The binder covered a patch of the target made from a helical stretch near its start, the loop that follows, and a second loop and strand further along the chain. The patch was mixed in character. The helical part offered greasy and aromatic side chains, and the loops brought several positively charged lysines.

The target was a BED-type domain-containing protein from an unclassified Rotaria species, and the sequence shown may be one domain of it. BED-type domains are zinc-binding folds, often found in DNA-binding proteins. Everything said here about structure and binding was inferred by computation; none of it was observed in an experiment.

Target sequence: MNQFKAETIKHCLLFEKSQYQIRKNEHPTTAKWWRAFGYPAQLNDNKEFQRIEGFISCYKCKNTQIYNKLSGTKRYKEHADKCFPILNITATISSSSTTTSSPSSTTSS

The starting binder was an antibody Fv, with a heavy chain (HC) and a light chain (LC). Residues are numbered sequentially along each chain, not by an antibody scheme.

Starting design: VH: QVQLVQSGAEVKKPGSSVKVSCKASGGNSSDYLASWVRQAPGQGLEWMGRIYPLLDIINYAQKFQGRVTITADKSTSTAYMELSSLRSEDTAVYYCARLIASEVGGNEYARIDVWGQGTAVTVSS VL: DIQMTQSPSSLSASVGDRVTITCRASQSVEKELSWYQQKPGKAPKLLIYAASTLQSGVPSRFSGSGSGTDFTLTITSLQPEDFATYYCQQNFSAPVTFGQGTKVEIK

Modelled complex:
């Protein structure tokens, strides 16, 4: 059984769209970066899209990253701000919410 | 500016094979697909297959499955297409082409933005 | 496989005319639709991708429209250099497929 790689999933989302699509997380946390990402999914033998576990993919550029609930979310937030600047996920100081394990903040212009 | 330069014209006998090369020069070639498209005299464009050399992902059109082999040499930025068991119907110009993805309106869409000059292959007895 | 059907197969028009070429997919290709121009003895040249996005360097008299299964290429003021064959192409589903082509002749 071959495991998927993030780069292979991105390729399939870009060039094999009839077989690979992104599905919305129906149970997101309060994290705003979930607006930019969903679960990559592959069409199965029953013609249903089945989630490819362990990854998330950007709706816009199809950038795909390893995802599990134990990893930090800084990279996801930074990507979301770059691809969807209207979301303004990391720029709001009044929000004061911090990631659970963020080592430092980066100011974006 | 990426340019795709193909190997020269070939005359082949039925039953033999032909291998066409396509060398990319200029730019960064690591993030695109090499596609192969042929055109018989007076006919339209026919897709044969493609390779993404970075990830070794290869797709063939069903019509050519079993007769076509598409490979790439990343160290020389060269893609190859080999067609075996040639018939007179395989007489055509063979093109390599670069498939890339570009952002449009919040999504990514594919396009073939660069074509090689073509390689004429004539199959005759 | 997704079949791409162009119409008409050929046409003749005068300089300055508005020319419309249609392309129909046998099933939805969303906006994964490109248009190419090919002159005799030359490789194809990209005109339009993503159904309606003009490739850099292509004159603005070319435009594309459509989504799903029905697509149109329009040339709003035909020029003598627009004599060529035009192809649509989908990249939504392997195998990639082209339309049969439309030959445009200038009177």
């Amino acid at each position: 059984m071959n495991q998927f790689k993030a780069e292979t999933i991105k390729h399939c989302l870009l060039f094999e769209k009839s077989q690979y699509q992104i599905r919305k997380n129906e149970h997101p946390t309060t994290a705003k970066w979930w607006r930019a990402f969903g679960y990559p999914a592959q069409l199965n033998d029953n013609k249903e899209f089945q989630r490819i576990e362990g990854f998330i993919s950007c709706y816009k550029c199809k950038n795909t990253q390893i995802y599990n609930k134990l990893s930090g979310t800084k990279r996801y937030k930074e990507h979301a701000d770059k691809c969807f600047p209207i979301l303004n996920i990391t720029a709001t100081i009044s929000s004061s919410s911090t990631t659970t394990s963020s080592p430092s903040s980066t100011t974006s212009s | 500016q990426v340019q795709l330069v193909q190997s020269g014209a070939e005359v082949k006998k039925p039953g033999s094979s032909v291998k066409v090369s396509c060398k990319a020069s200029g730019g960064n070639s690591s993030d695109y697909l090499a596609s192969w498209v042929r055109q018989a005299p007076g006919q339209g464009l026919e897709w044969m297959g493609r390779i993404y050399p970075l990830l070794d992902i290869i797709n063939y059109a069903q019509k050519f499955q079993g007769r076509v082999t598409i490979t790439a040499d990343k160290s020389t930025s060269t893609a190859y297409m080999e067609l075996s068991s040639l018939r007179s119907e395989d007489t055509a110009v063979y093109y390599c082409a670069r498939l890339i993805a570009s952002e449009v309106g919040g999504n990514e869409y594919a396009r073939i933005d660069v074509w090689g000059q073509g390689t004429a292959v004539t199959v005759s007895s | 496989d997704i079949q791409m059907t162009q119409s008409p197969s050929s046409l003749s028009a005068s300089v300055g005319d508005r020319v419309t070429i249609t392309c129909r997919a046998s099933q939805s290709v969303e906006k994964e639709l490109s248009w190419y121009q090919q002159k005799p003895g030359k490789a194809p040249k990209l005109l339009i991708y993503a159904a309606s996005t003009l490739q850099s360097g292509v004159p603005s008299r070319f435009s594309g429209s459509g989504s799903g299964t029905d697509f149109t290429l329009t040339i709003t003021s035909l020029q003598p250099e627009d004599f060529a064959t035009y192809y649509c192409q989908q990249n939504f589903s392997a195998p990639v497929t082209f339309g049969q082509g439309t030959k445009v002749e200038i009177k």

In the starting model, the heavy chain did most of the work. HC Leu33, Tyr52 and Ile57 lay against target His11, and Leu33 also reached target Phe15. HC Leu55 sat on target Glu7, and HC Arg50 hydrogen-bonded to the backbone of target Phe15. From CDR-H3, Leu99, Ala101 and Ala110 met target Phe15, with Ala101 also touching target Leu14. Further along, HC Glu103 formed a salt bridge with target Lys60, while HC Asn107 and Glu108 sat among the target's Lys17, Cys61 and Lys62. The light chain held target Lys17 and Ser18 through Glu32, Phe92 and Ser93. This was the first working design.

**Mutant 1: HC A101Y**

This change put a large aromatic residue in place of a small one in CDR-H3. The mutant was inferior by the score, and the working design stayed as it was. Ala101 had packed against target Leu14 and Phe15. Tyr101 could not be placed reliably in the model, so its own contacts cannot be read. The likely problem was bulk, since alanine already sat close to both target residues.

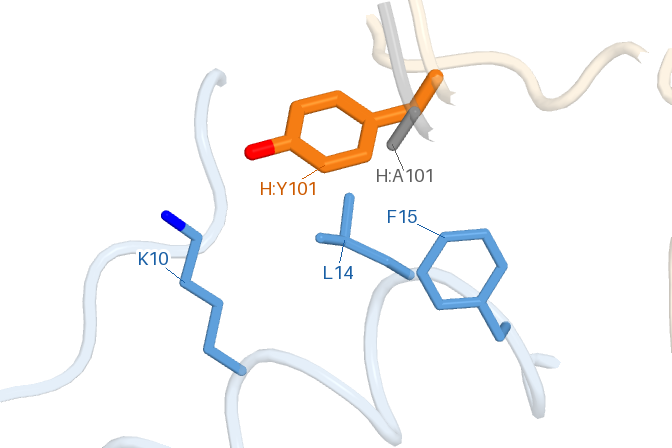
HC A101Y, with the old side chain in gray, the new one in orange and target Lys10, Leu14 and Phe15 in blue. Here and below, any dashes link polar atoms that lie close in one sampled model; the text follows the consensus of the predictions, so the two can differ.

**Mutant 2: HC N107E + LC F92W**

This mutant carried two changes, one in CDR-H3 and one in CDR-L3. Predicted binding was stronger, and both changes entered the working design. HC Asn107 had hydrogen-bonded to target Lys62; Glu107 instead formed salt bridges with both target Lys17 and Lys62. LC Phe92 had packed on target Lys17 and Ser18 and paired with both through backbone hydrogen bonds. Trp92 kept the packing on both but held the backbone pairing only with Ser18. A negative charge between two lysines is a plausible source of the gain, but the changes were made together, so neither can be given the credit.

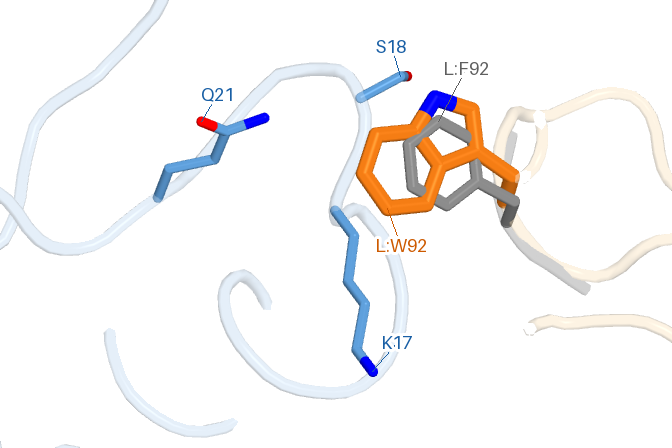
LC F92W, shown with target Lys17, Ser18 and Gln21.

**Mutant 3: LC E32V**

Here a charged residue in CDR-L1 gave way to a greasy one. The change was predicted to be very harmful, and the working design kept Glu32. That glutamate had packed on target Lys17 and formed a salt bridge with it. Val32 had no dependable position in the model, but valine carries no charge and cannot make a salt bridge in any position. Loss of that charge pairing probably accounts for much of the large drop.

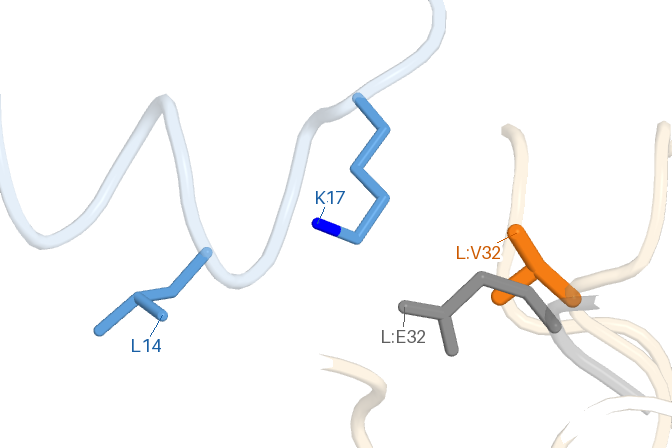
LC E32V, shown with target Leu14 and Lys17.

**Mutant 4: HC A110M**

This change lengthened a small side chain near the end of CDR-H3. The modelled interface deteriorated badly, and Ala110 was retained. It had rested against target Phe15, a contact that needs little room. The model gave no trustworthy placement for Met110, so what replaced that contact is unknown. Methionine is greasy enough for a phenylalanine neighbour, which makes its greater size the likelier fault.

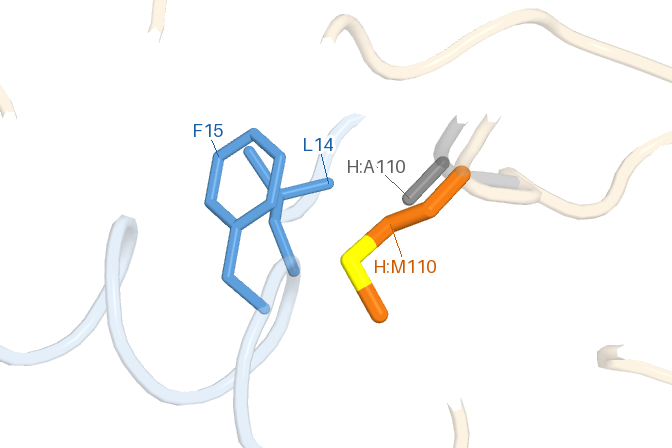
HC A110M, shown with target Leu14 and Phe15.

**Mutant 5: HC L54K**

In CDR-H2, a greasy residue became a positively charged one. The mutant was superior by the score, and Lys54 joined the working design. Leu54 had made no steady contact with the target. Lys54 came just within reach of target Glu7, though only lightly, and no salt bridge was modelled. Attraction between opposite charges may have helped, but so slight a contact leaves that reading tentative.

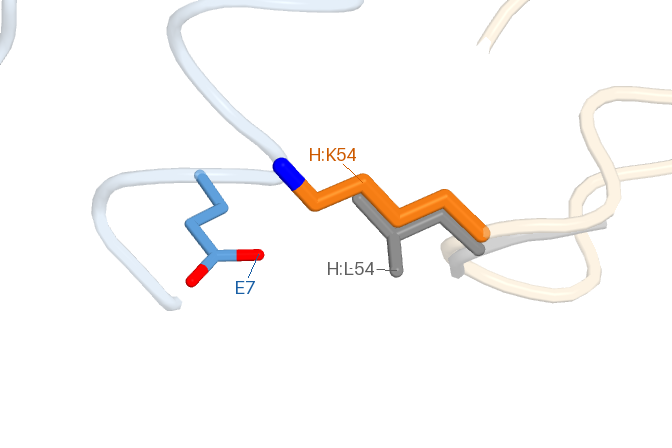
HC L54K, shown with target Glu7.

**Mutant 6: HC L99E**

This change placed a negative charge in CDR-H3 where a greasy side chain had been. Predicted binding was weaker, and the working design kept Leu99. Both residues packed on the same target residue, Phe15, so the contact survived while its character changed. A charged group is a poorer partner for a phenylalanine ring than a greasy one, which probably explains the loss.

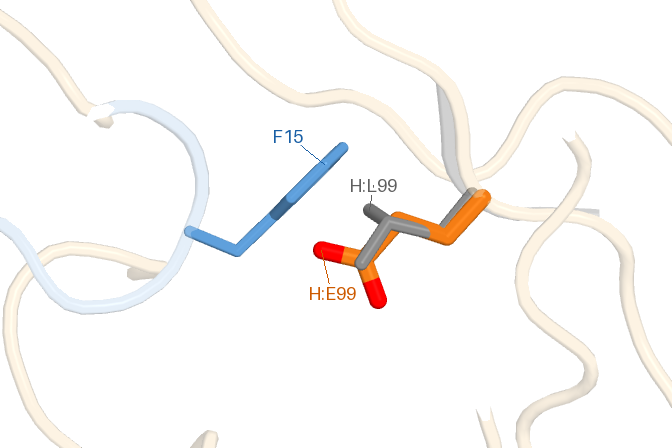
HC L99E, shown with target Phe15.

**Mutant 7: HC L55I + HC I100S**

Two changes were made together, one in CDR-H2 and one in CDR-H3. The pair was predicted to be harmful, and neither was carried forward. Leu55 had packed on target Glu7; Ile55 kept that contact and added one with target His11. Ile100 had only grazed target Phe15, and Ser100 did the same. On contacts alone the mutant looked no poorer, so they do not explain the result. Replacing a greasy residue with a polar one near Phe15 may have cost something, but the two effects cannot be separated.

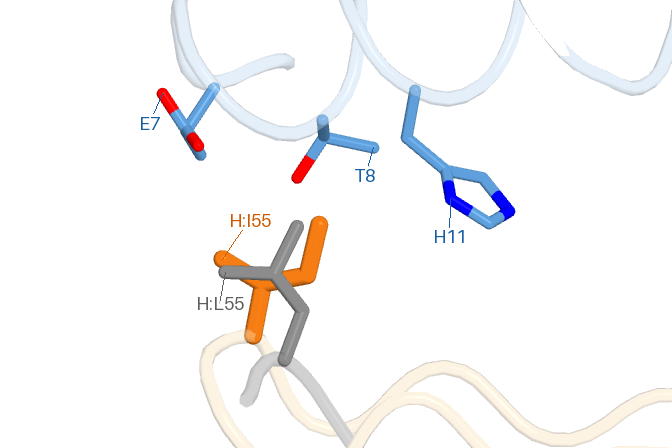
HC L55I, shown with target Glu7, Thr8 and His11.

**Mutant 8: HC E108Q**

This change removed a negative charge in CDR-H3 while keeping a polar side chain of similar size. The modelled interface improved, and Gln108 became part of the working design. Glu108 had packed on target Leu14 and Lys62, and its backbone had hydrogen-bonded to target Lys17. Gln108 preserved all of this, added packing on target Cys61, and used its side chain to hydrogen-bond to the backbone of target Lys60. That extra hydrogen bond is the likeliest reason for the gain, even though the site is rich in lysines and might have been expected to prefer an acid.

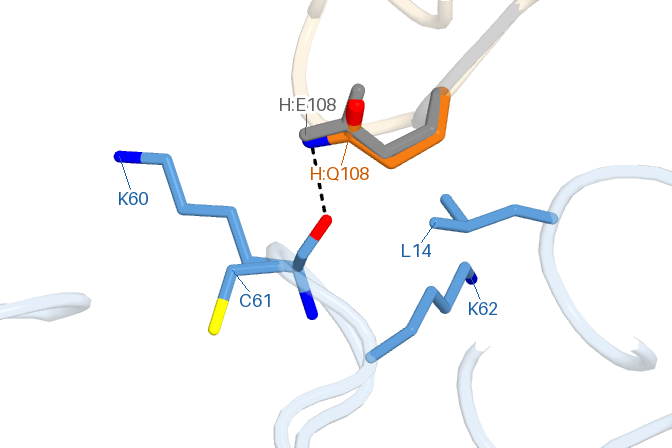
HC E108Q, shown with target Leu14, Lys60, Cys61 and Lys62.

**Mutant 9: LC S93A**

In CDR-L3, a small polar residue became a small nonpolar one. The change was predicted to be harmless, leaving the score about level, and the working design kept Ser93. Its hydrogen bond to target Ser18 was lost, and Ala93 only skimmed that residue. At the same time, the backbone of neighbouring LC Trp92 gained a hydrogen bond to the same Ser18. That gain may have made up for the loss.

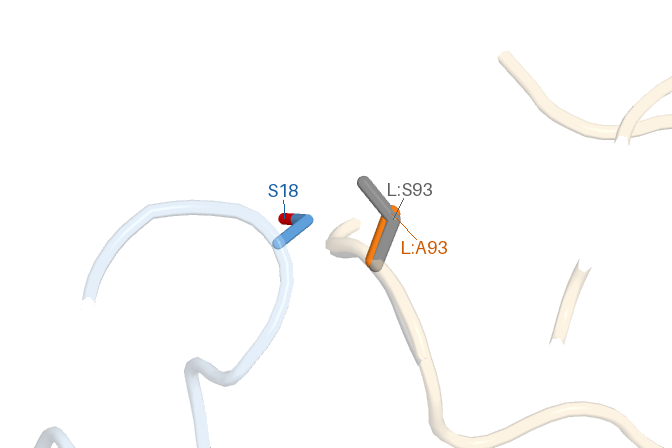
LC S93A, with the old binder laid onto the new pose and target Ser18 shown.

**Mutant 10: HC D56N**

This change exchanged an acid in CDR-H2 for its neutral amide counterpart. The score hardly moved, and Asp56 remained. Neither Asp56 nor Asn56 held a steady contact with the target. With nothing nearby to respond to the lost charge, a neutral result was unsurprising.

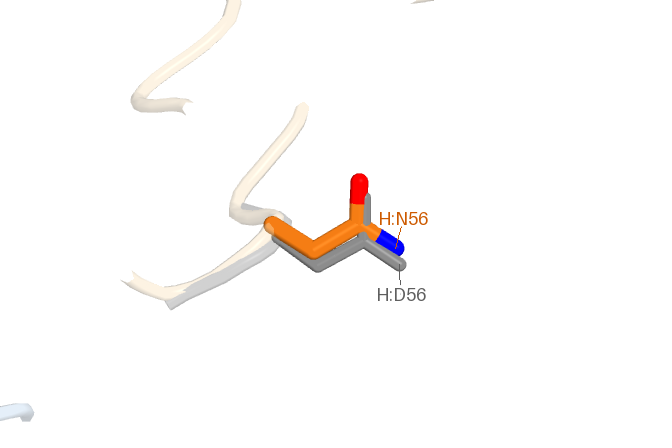
HC D56N, where no target residue is close enough to be drawn.

**Mutant 11: HC Q108W**

The glutamine gained in CDR-H3 was here replaced by a large aromatic residue. The mutant was inferior by the score, so Gln108 stayed. Trp108 still packed on target Leu14 and Cys61, and the hydrogen bonds to target Lys17 and to the backbone of target Lys60 were also kept. What disappeared was the packing on target Lys62. The bulk of tryptophan may have suited this crowded, polar spot less well, although the modest change in contacts does not settle the matter.

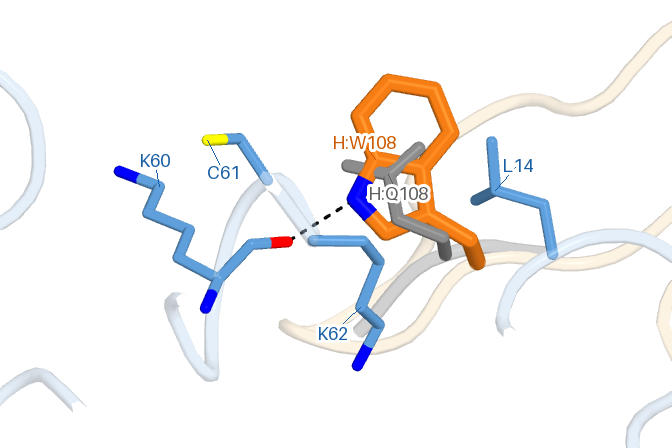
HC Q108W, shown with target Leu14, Lys60, Cys61 and Lys62.

**Mutant 12: HC A101L**

This change returned to position 101 with a greasy side chain smaller than tyrosine. Predicted binding was weaker, and Ala101 was kept once more. Leu101 was placed clearly and packed on target Leu14 and Phe15, just as alanine had. The differences lay elsewhere. HC Arg50 gained packing on target Phe15, HC Asn59 a hydrogen bond to target Glu16, and HC Glu107 packing on target Lys60. In exchange, HC Leu33 lost target His11, and HC Glu103 lost both its packing on target Lys60 and its salt bridge with it. The larger side chain probably shifted its surroundings, at a net cost.

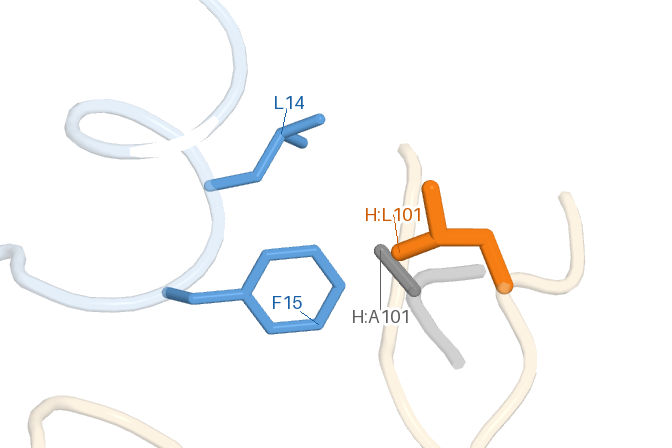
HC A101L, shown with target Leu14 and Phe15.

**Mutant 13: HC A34I**

In CDR-H1, a small greasy residue became a larger one. The change was predicted to be neutral, and the working design kept Ala34. Neither residue made steady contact with the target, so the interface gave no reason to expect a shift.

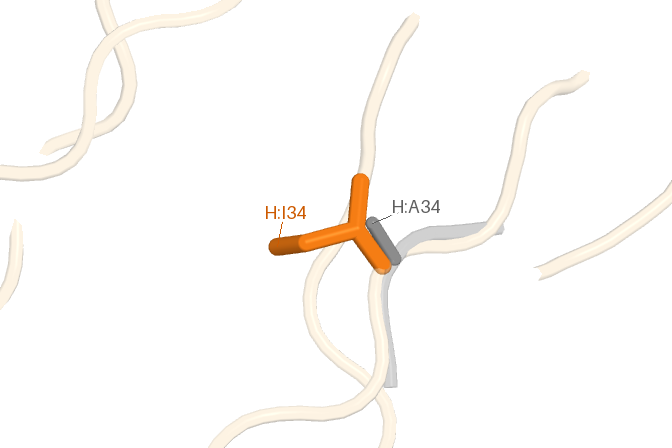
HC A34I, where no target residue is close enough to be drawn.

**Mutant 14: HC S30L**

Also in CDR-H1, a polar residue gave way to a greasy one. Predicted binding was essentially unchanged, and Ser30 stayed in place. Both side chains lacked a steady target contact, which fits the flat result.

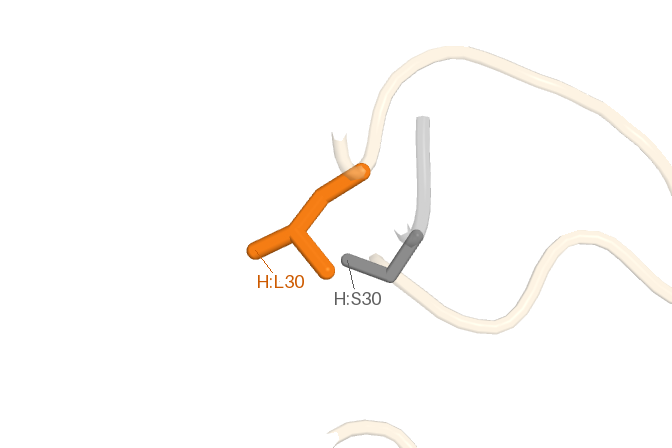
HC S30L, where no target residue is close enough to be drawn.

**The overall best**

The best design was the working design that emerged from mutant 8, carrying HC L54K + HC N107E + HC E108Q + LC F92W. Its predicted binding was far stronger than that of the starting design.

Final design: VH: QVQLVQSGAEVKKPGSSVKVSCKASGGNSSDYLASWVRQAPGQGLEWMGRIYPKLDIINYAQKFQGRVTITADKSTSTAYMELSSLRSEDTAVYYCARLIASEVGGEQYARIDVWGQGTAVTVSS VL: DIQMTQSPSSLSASVGDRVTITCRASQSVEKELSWYQQKPGKAPKLLIYAASTLQSGVPSRFSGSGSGTDFTLTITSLQPEDFATYYCQQNWSAPVTFGQGTKVEIK

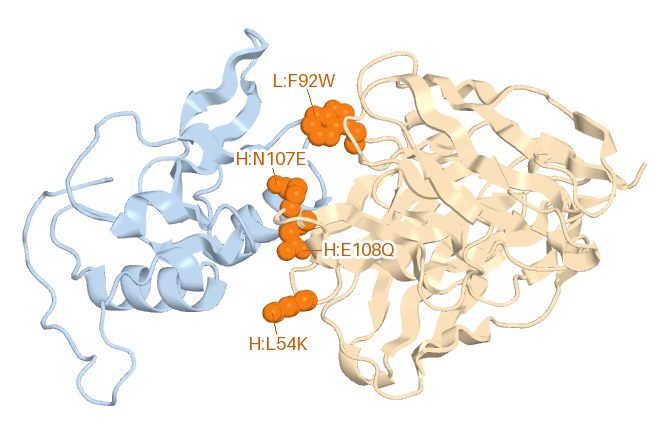
The whole final complex, with the target in pale blue, the binder in pale orange and the changed side chains as orange spheres.

**What this target wanted from a binder**

Around target Leu14 and Phe15, the predictions favoured small, greasy contacts. Alanine at HC 101 outscored both tyrosine and leucine, and alanine at HC 110 far outscored methionine, so added bulk was best avoided there. At HC 99, leucine was preferred to glutamate, which argues against placing a charge on Phe15.

Around the lysines, the predictions favoured acids in particular places. LC Glu32, paired with target Lys17, looked essential when compared with valine. HC Glu107 reached target Lys17 and Lys62, but it arrived together with LC Trp92, so the value of each remains uncertain. HC Glu103 held target Lys60 and was never varied. An acid was not always the best answer, however: at HC 108, neutral glutamine outscored both glutamate and tryptophan.

Near target Glu7, lysine at HC 54 was favoured over leucine. HC 55 and HC 100 were changed only as a pair, so their separate preferences are unknown. LC 93 tolerated serine or alanine, and the changes tried at HC 30, 34 and 56, away from the target, made little difference.